# Tuning a nanobody against a PASTA domain of StkP

An aspartate sits on a loop of the target, offering a charged side chain and a stretch of backbone for hydrogen bonding amid a surface rich in alanine and glycine. The target is a PASTA domain of the serine/threonine-protein kinase StkP from Streptococcus pneumoniae, and the binder is a 125-residue nanobody.

Target sequence: TPATIAIPDVAGQTVAEAKATLKKANFEIGEEKTEASEKVEEGRIIRTDPGAGTGRKEGTKINLVVSS

Starting nanobody: EVQLVESGGGLVQPGGSLRLSCAASGFIFDFSSMSWVRQAPGKGLEWVATIFAGGKVAYYVDSVKGRFTISRDNAKKSLYLQMNSLRAEDTAVYYCARNSPGSIYYYDTDYFDHRGQGTLVTVSS

A model of the two together, with the target as the first chain:
């Protein structure tokens, strides 16, 4: 049975840092979406989709929600 | 600076329950994954549980599954560990820990960047 990997927590990282972290965990990068946020500096990650800690097979595309 | 302060430890009989609390300050709690680790007398640190940012996903070491529940309250910047059905082997100092940002090693105590002073839990008749 294929193992799943918990999606690492990349909230607050820059887009480049988040991509590197996800690729190091053997995930692929999906779409980059934007969302306004009062708490997260523009250009940094608000969350992933699926969210941090969710178990997915390696190679799964993980979307990034970036603060605008 | 990051501060983590544990409380709620004590002496309890086997089968009993305790609820540990951890007050966090000095960082954006909502964006951090958080863990409980413990150290039994004469042993190294053992990972107990991790709750991810967002508060919906948690993982536990096999020996505590079904007995312990990790939770968090982001408004109060607090981390909790509800411990039920306690056993003598649960005796340890319990530490609140912050997971290193971006780490894939949520269960590896080498990848926690901050830890509190701990709260002692003794399970004994």
């Amino acid at each position: 049975t294929p193992a799943t990997i918990a999606i690492p927590d990349v909230a607050g990282q820059t887009v480049a840092e988040a991509k590197a972290t996800l690729k190091k965990a053997n995930f692929e990068i999906g779409e980059e979406k934007t969302e306004a946020s009062e708490k997260v500096e523009e250009g940094r990650i608000i969350r992933t989709d699926p969210g941090a800690g969710t178990g997915r097979k390696e190679g799964t595309k993980i979307n990034l929600v970036v603060s605008s | 600076e990051v501060q983590l302060v544990e409380s709620g430890g004590g002496l309890v009989q086997p089968g009993g329950s305790l609820r540990l609390s951890c007050a966090a300050s000095g960082f954006i709690f909502d964006f951090s994954s958080m863990s409980w680790v413990r150290q039994a007398p004469g042993k190294g640190l053992e990972w107990v549980a991790t709750i991810f940012a967002g508060g919906k996903v948690a993982y536990y070491v096999d020996s505590v599954k079904g007995r312990f529940t990790i939770s968090r309250d982001n408004a109060k910047k607090s981390l909790y560990l509800q411990m039920n059905s306690l056993r003598a082997e649960d005796t340890a100092v319990y530490y609140c820990a912050r997971n290193s940002p971006g780490s894939i090693y949520y269960y590896d105590t080498d990848y926690f960047d901050h830890r509190g002073q701990g709260t002692l839990v003794t399970v004994s008749s």

Residues are numbered sequentially along each chain, not by an antibody scheme. All structures here are modelled, and their effects on binding are computed rather than measured.

In the starting model, that aspartate, target D9, forms hydrogen bonds with binder S33 in CDR1 and the backbone of binder G102 in CDR3. Also in CDR1, D30 makes a salt bridge with target K39, and F31 rests against target A11 and V40. The binder's F52, V57 and Y59, all in CDR2, gather around target G53, while I104 and Y106 in CDR3 cover target P8 and A6, respectively.

Each variant is built from and compared with the current lead, initially this starting design. Substitutions always refer to the binder.

## K56->N and T109->V

For binding to the target, K56->N with T109->V is predicted to be very harmful. Neither K56 in CDR2 nor T109 in CDR3 keeps a steady contact with the target, and the variant cannot be placed reliably. The contacts do not explain the loss, although an effect on loop shape is possible.

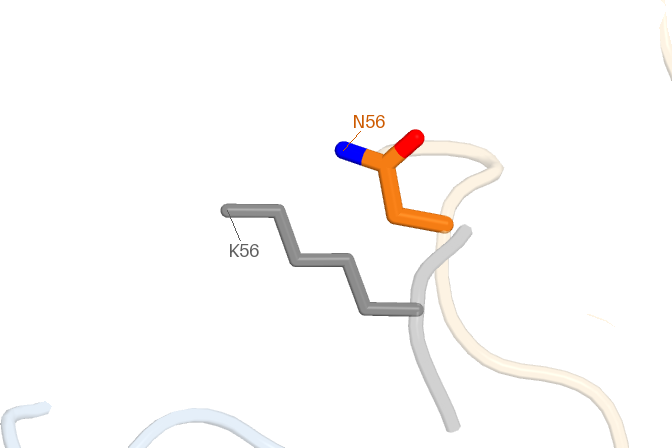
The K56->N site, with no target residue near enough to draw; close-ups show the old side chain in gray, the new one in orange and target residues in blue. Throughout, dashed lines are the polar contacts of just the one model drawn; the discussion ignores those that don't recur across predictions.

## F31->H and Y59->W

With F31->H and Y59->W, the predicted affinity falls. In the lead, F31 lies against target A11 and V40, and Y59 hydrogen-bonds to the backbone of target G53. The variant's binding geometry is uncertain, but either change could be costly: histidine is a more polar partner for a nonpolar patch, and tryptophan is bulkier than tyrosine and lacks its hydroxyl.

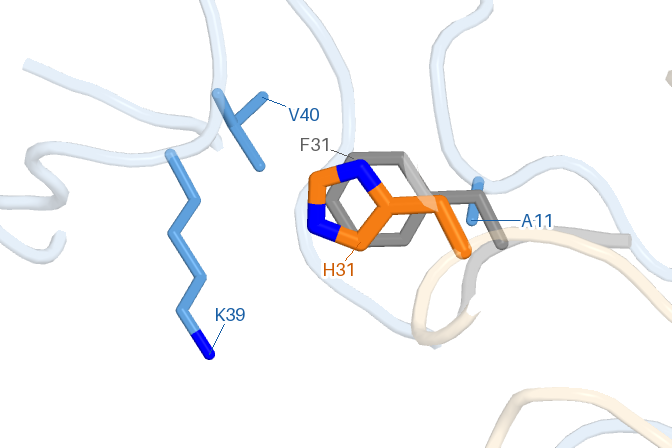
F31->H with target A11, K39 and V40.

## S33->H and P101->H

Judged against the current lead, the variant with S33->H and P101->H has a far looser modelled hold on the target. S33 originally hydrogen-bonds to target D9, while P101 in CDR3 grazes target D9 and Q13. No dependable arrangement emerges with the histidines, whose rings may crowd the space around the aspartate.

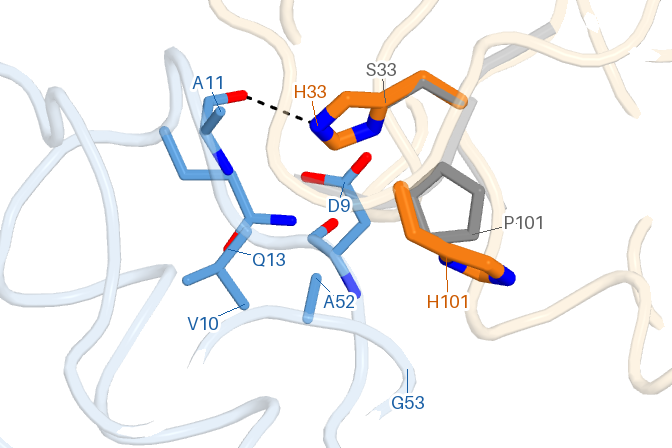
S33->H and P101->H with target D9, A11, Q13 and nearby residues, the old binder laid onto the new pose.

## I104->L

If I104->L is introduced, the prediction is essentially no change in binding. Isoleucine at this CDR3 position leans on target P8, whereas leucine meets the helical target residues T21, K24 and A25. Binder F31 also trades its contact with target A11 for one with K39. Moving the side chain's branch point appears to exchange one set of packing contacts for another of similar value. The lead keeps I104.

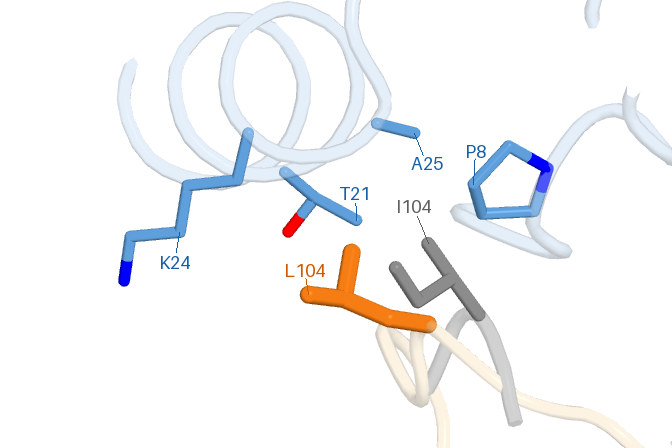
I104->L with target P8, T21, K24 and A25.

## F52->Y and I104->G

Introducing F52->Y and I104->G greatly decreases the binder's predicted affinity. In the lead, F52 covers target A52 and G53, and I104 covers target P8; the variant's contacts cannot be assigned with confidence. Tyrosine adds a hydroxyl that may lack a partner, while glycine removes a hydrophobic side chain altogether. This pair alone cannot separate the two effects.

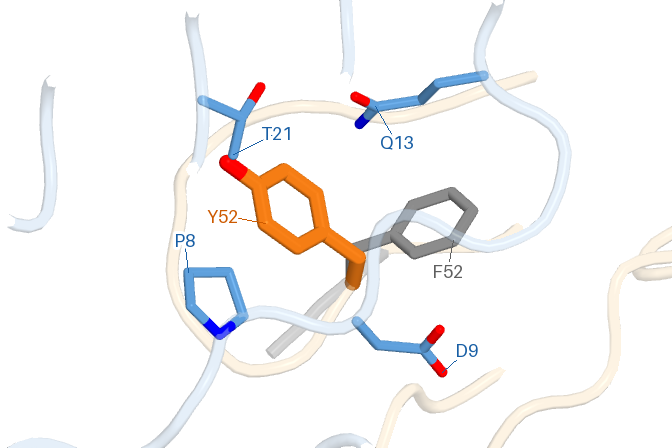
F52->Y with target P8, D9, Q13 and T21, the old binder laid onto the new pose.

## S32->K and V57->Y

For binding, S32->K together with V57->Y is expected to be harmful. Position 32 in CDR1 only brushes target D9, whether serine or lysine. The larger Y57 keeps valine's contact with target G53 and extends to target T54. Elsewhere, binder I28 and F31 gain contact with target K39, and binder F52 with target D9.

However, F31 leaves target A11 and I104 leaves target P8. Those nonpolar contacts may be worth more than the additions, so a substitution is best read across the whole interface.

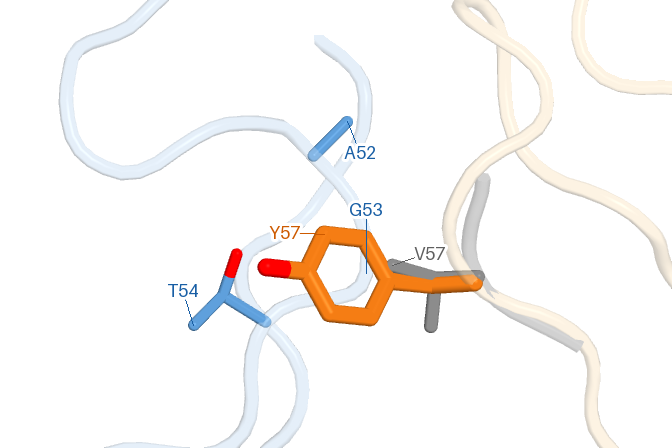
V57->Y with target A52, G53 and T54.

## S33->A and I104->Y

With S33->A and I104->Y, the computed affinity falls sharply. Alanine lacks the hydroxyl that S33 offers to target D9, and tyrosine puts a large ring where I104 fits against target P8. A lost hydrogen bond and a poor steric fit are both plausible, but the modelled complex is too uncertain to distinguish them.

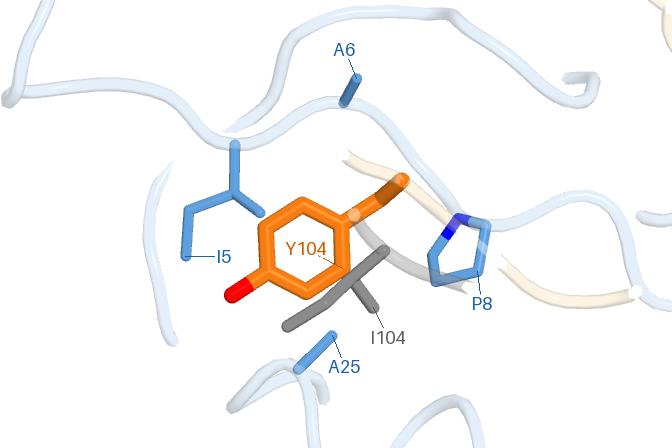
I104->Y with target I5, A6, P8 and A25.

## F31->H and S33->A

Compared with the current lead, the variant carrying F31->H and S33->A is predicted to hold the target far more loosely. It alters two CDR1 contacts at once, the nonpolar packing against target A11 and V40 and the side-chain hydrogen bond to target D9, and it finds no convincing placement. Each substitution has now appeared in two unfavorable pairs, which casts suspicion on both without isolating either.

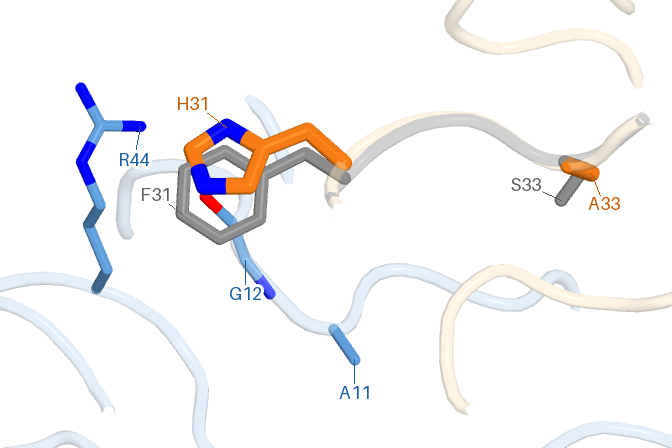
F31->H and S33->A with target A11, G12 and R44, the old binder laid onto the new pose.

## I104->G

If I104->G is introduced alone, the predicted verdict is severe impairment. The side chain that rested on target P8 is gone, and the binder no longer has a well-defined position. This substitution is therefore damaging even without F52->Y. Since leucine is tolerated, the position probably needs aliphatic bulk, though glycine may also make CDR3 too flexible.

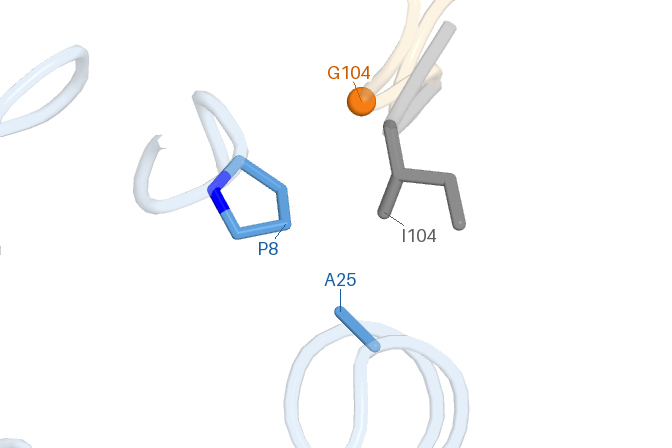
I104->G with target P8 and A25.

## A53->N and Y59->N

Introducing A53->N and Y59->N into CDR2 decreases the expected affinity. Binder A53 lies at the edge of contact with target D9 and A52, and Y59 reaches the backbone of target G53. The new contacts are unresolved. Asparagine may be too large for the first position, too short to preserve the hydrogen bond at the second, or both.

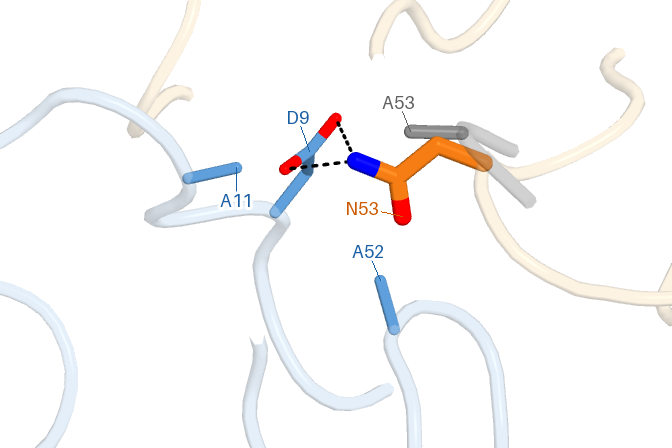
A53->N with target D9, A11 and A52.

## G54->E

For binding to the target, G54->E is predicted to be beneficial. Glycine at this CDR2 position has no persistent target contact, whereas glutamate lightly touches target R47, T48, G51 and A52. A negative charge near the arginine may be favorable, although the model shows no salt bridge. This variant becomes the current lead, and E54 is carried forward.

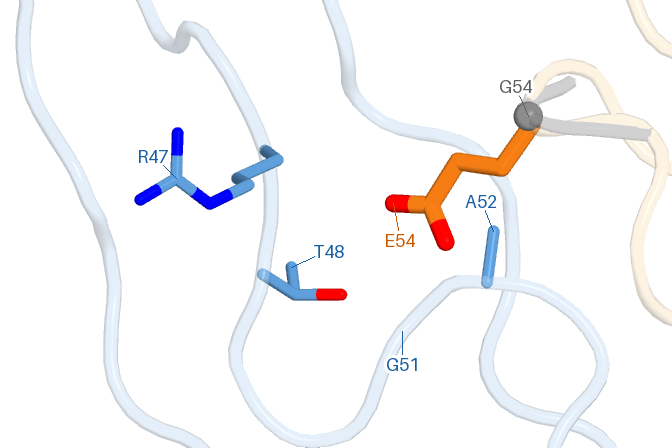
G54->E with target R47, T48, G51 and A52.

## S32->R and G102->I

With S32->R and G102->I, the modelled affinity drops steeply. In the current lead, S32 skims target D9, and G102 makes only glancing contact with target D9, Q13 and T21. The variant yields no trustworthy complex. Both substitutions add bulk beside the aspartate, and isoleucine may also forbid a backbone shape that glycine allows. Any attraction between arginine and aspartate seems insufficient to compensate.

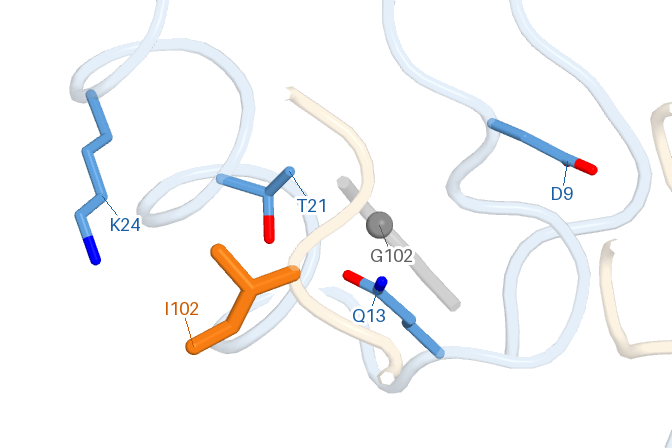
G102->I with target D9, Q13, T21 and K24.

## S100->A and Y111->E

Judged against the current lead, the variant with S100->A and Y111->E has a firmer predicted hold. Neither CDR3 position makes a lasting contact with the target before or after, so the contacts leave the gain unexplained. Loop conformation or overall charge could contribute, and neither substitution can be credited alone. Both join E54 in the new lead.

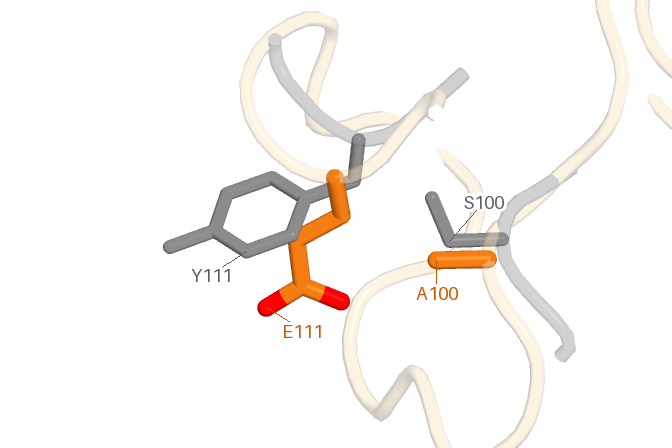
S100->A and Y111->E, with no target residue near enough to draw.

## A53->S and A100->S

If A53->S and A100->S are introduced, the computed verdict is improvement. In the current lead, binder A53 has a backbone hydrogen bond to target D9. Serine keeps it and adds one through its hydroxyl, while binder F52 now settles against the same aspartate. Position 100 returns to serine, still without steady target contact.

The added bond is the likeliest explanation, though the pair does not prove it. Serine supplies a donor with little extra bulk, which may suit this spot better than the asparagine tried earlier. The lead now carries S53, E54 and E111, with S100 restored.

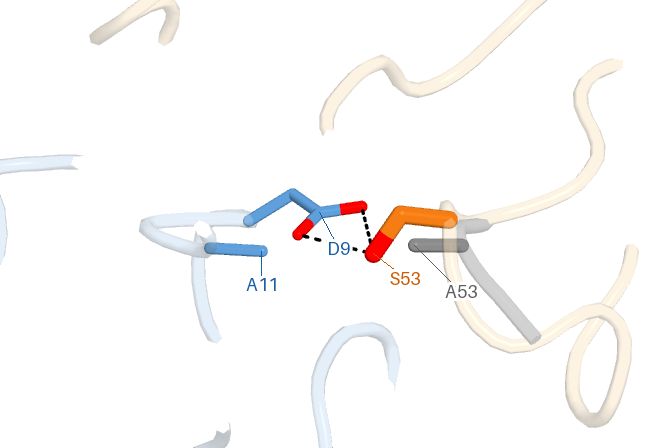
A53->S with target D9 and A11.

## S53->A and K56->N

Introducing S53->A and K56->N strongly decreases the predicted affinity. Alanine removes the hydroxyl that bonds to target D9, K56 has no steady target partner to lose, and the variant's placement is unreliable. The missing bond may not be the whole story, because K56->N also accompanied a large loss when paired with T109->V. Neither substitution is kept.

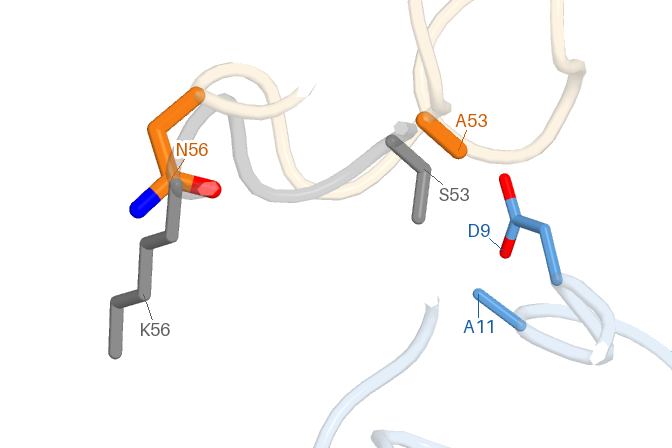
S53->A and K56->N with target D9 and A11.

## The final design

The best design carries A53->S, G54->E and Y111->E. It is predicted to bind far better than the starting nanobody, and its interface is modelled with confidence.

Final sequence: EVQLVESGGGLVQPGGSLRLSCAASGFIFDFSSMSWVRQAPGKGLEWVATIFSEGKVAYYVDSVKGRFTISRDNAKKSLYLQMNSLRAEDTAVYYCARNSPGSIYYYDTDEFDHRGQGTLVTVSS

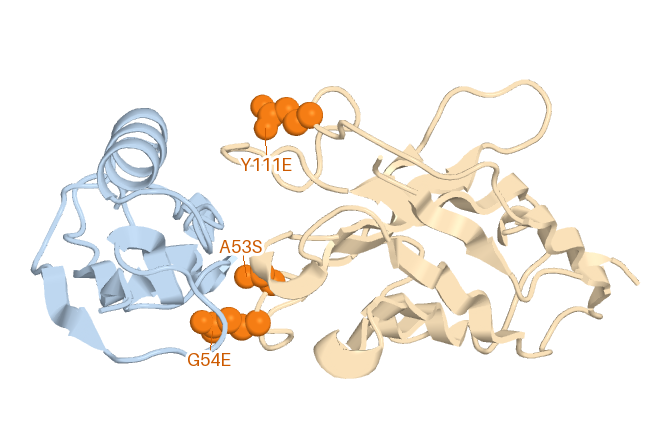
The whole final complex, with the target in pale blue, the binder in pale orange and side chains that differ from the start as orange spheres.

## What this target wants from a binder

The predictions favor small hydrogen-bond donors around target D9, supplied by binder S33 and S53, with F52 packed alongside. Around this polar center they favor nonpolar and aromatic side chains: F31 against target A11, G12 and V40; F52 and V57 over target G53; and Y106 on target A6. Binder Y59 both packs against target A6 and G53 and bonds to the latter's backbone. Position 104 suits isoleucine or leucine, facing target P8 or the nearby helix.

Acidic side chains fit near the target's basic residues, with binder D30 paired to target K39 and E54 close to target R47. Binder E111 belongs to the favored design, but its own contribution is unknown.

The clearest change to avoid is glycine at binder position 104. Evidence from paired substitutions also argues against adding large side chains around target D9, removing the hydroxyl of S33 or S53, and making the replacements tried at F31 and Y59. K56->N deserves caution too, even though that binder residue makes no steady contact with the target.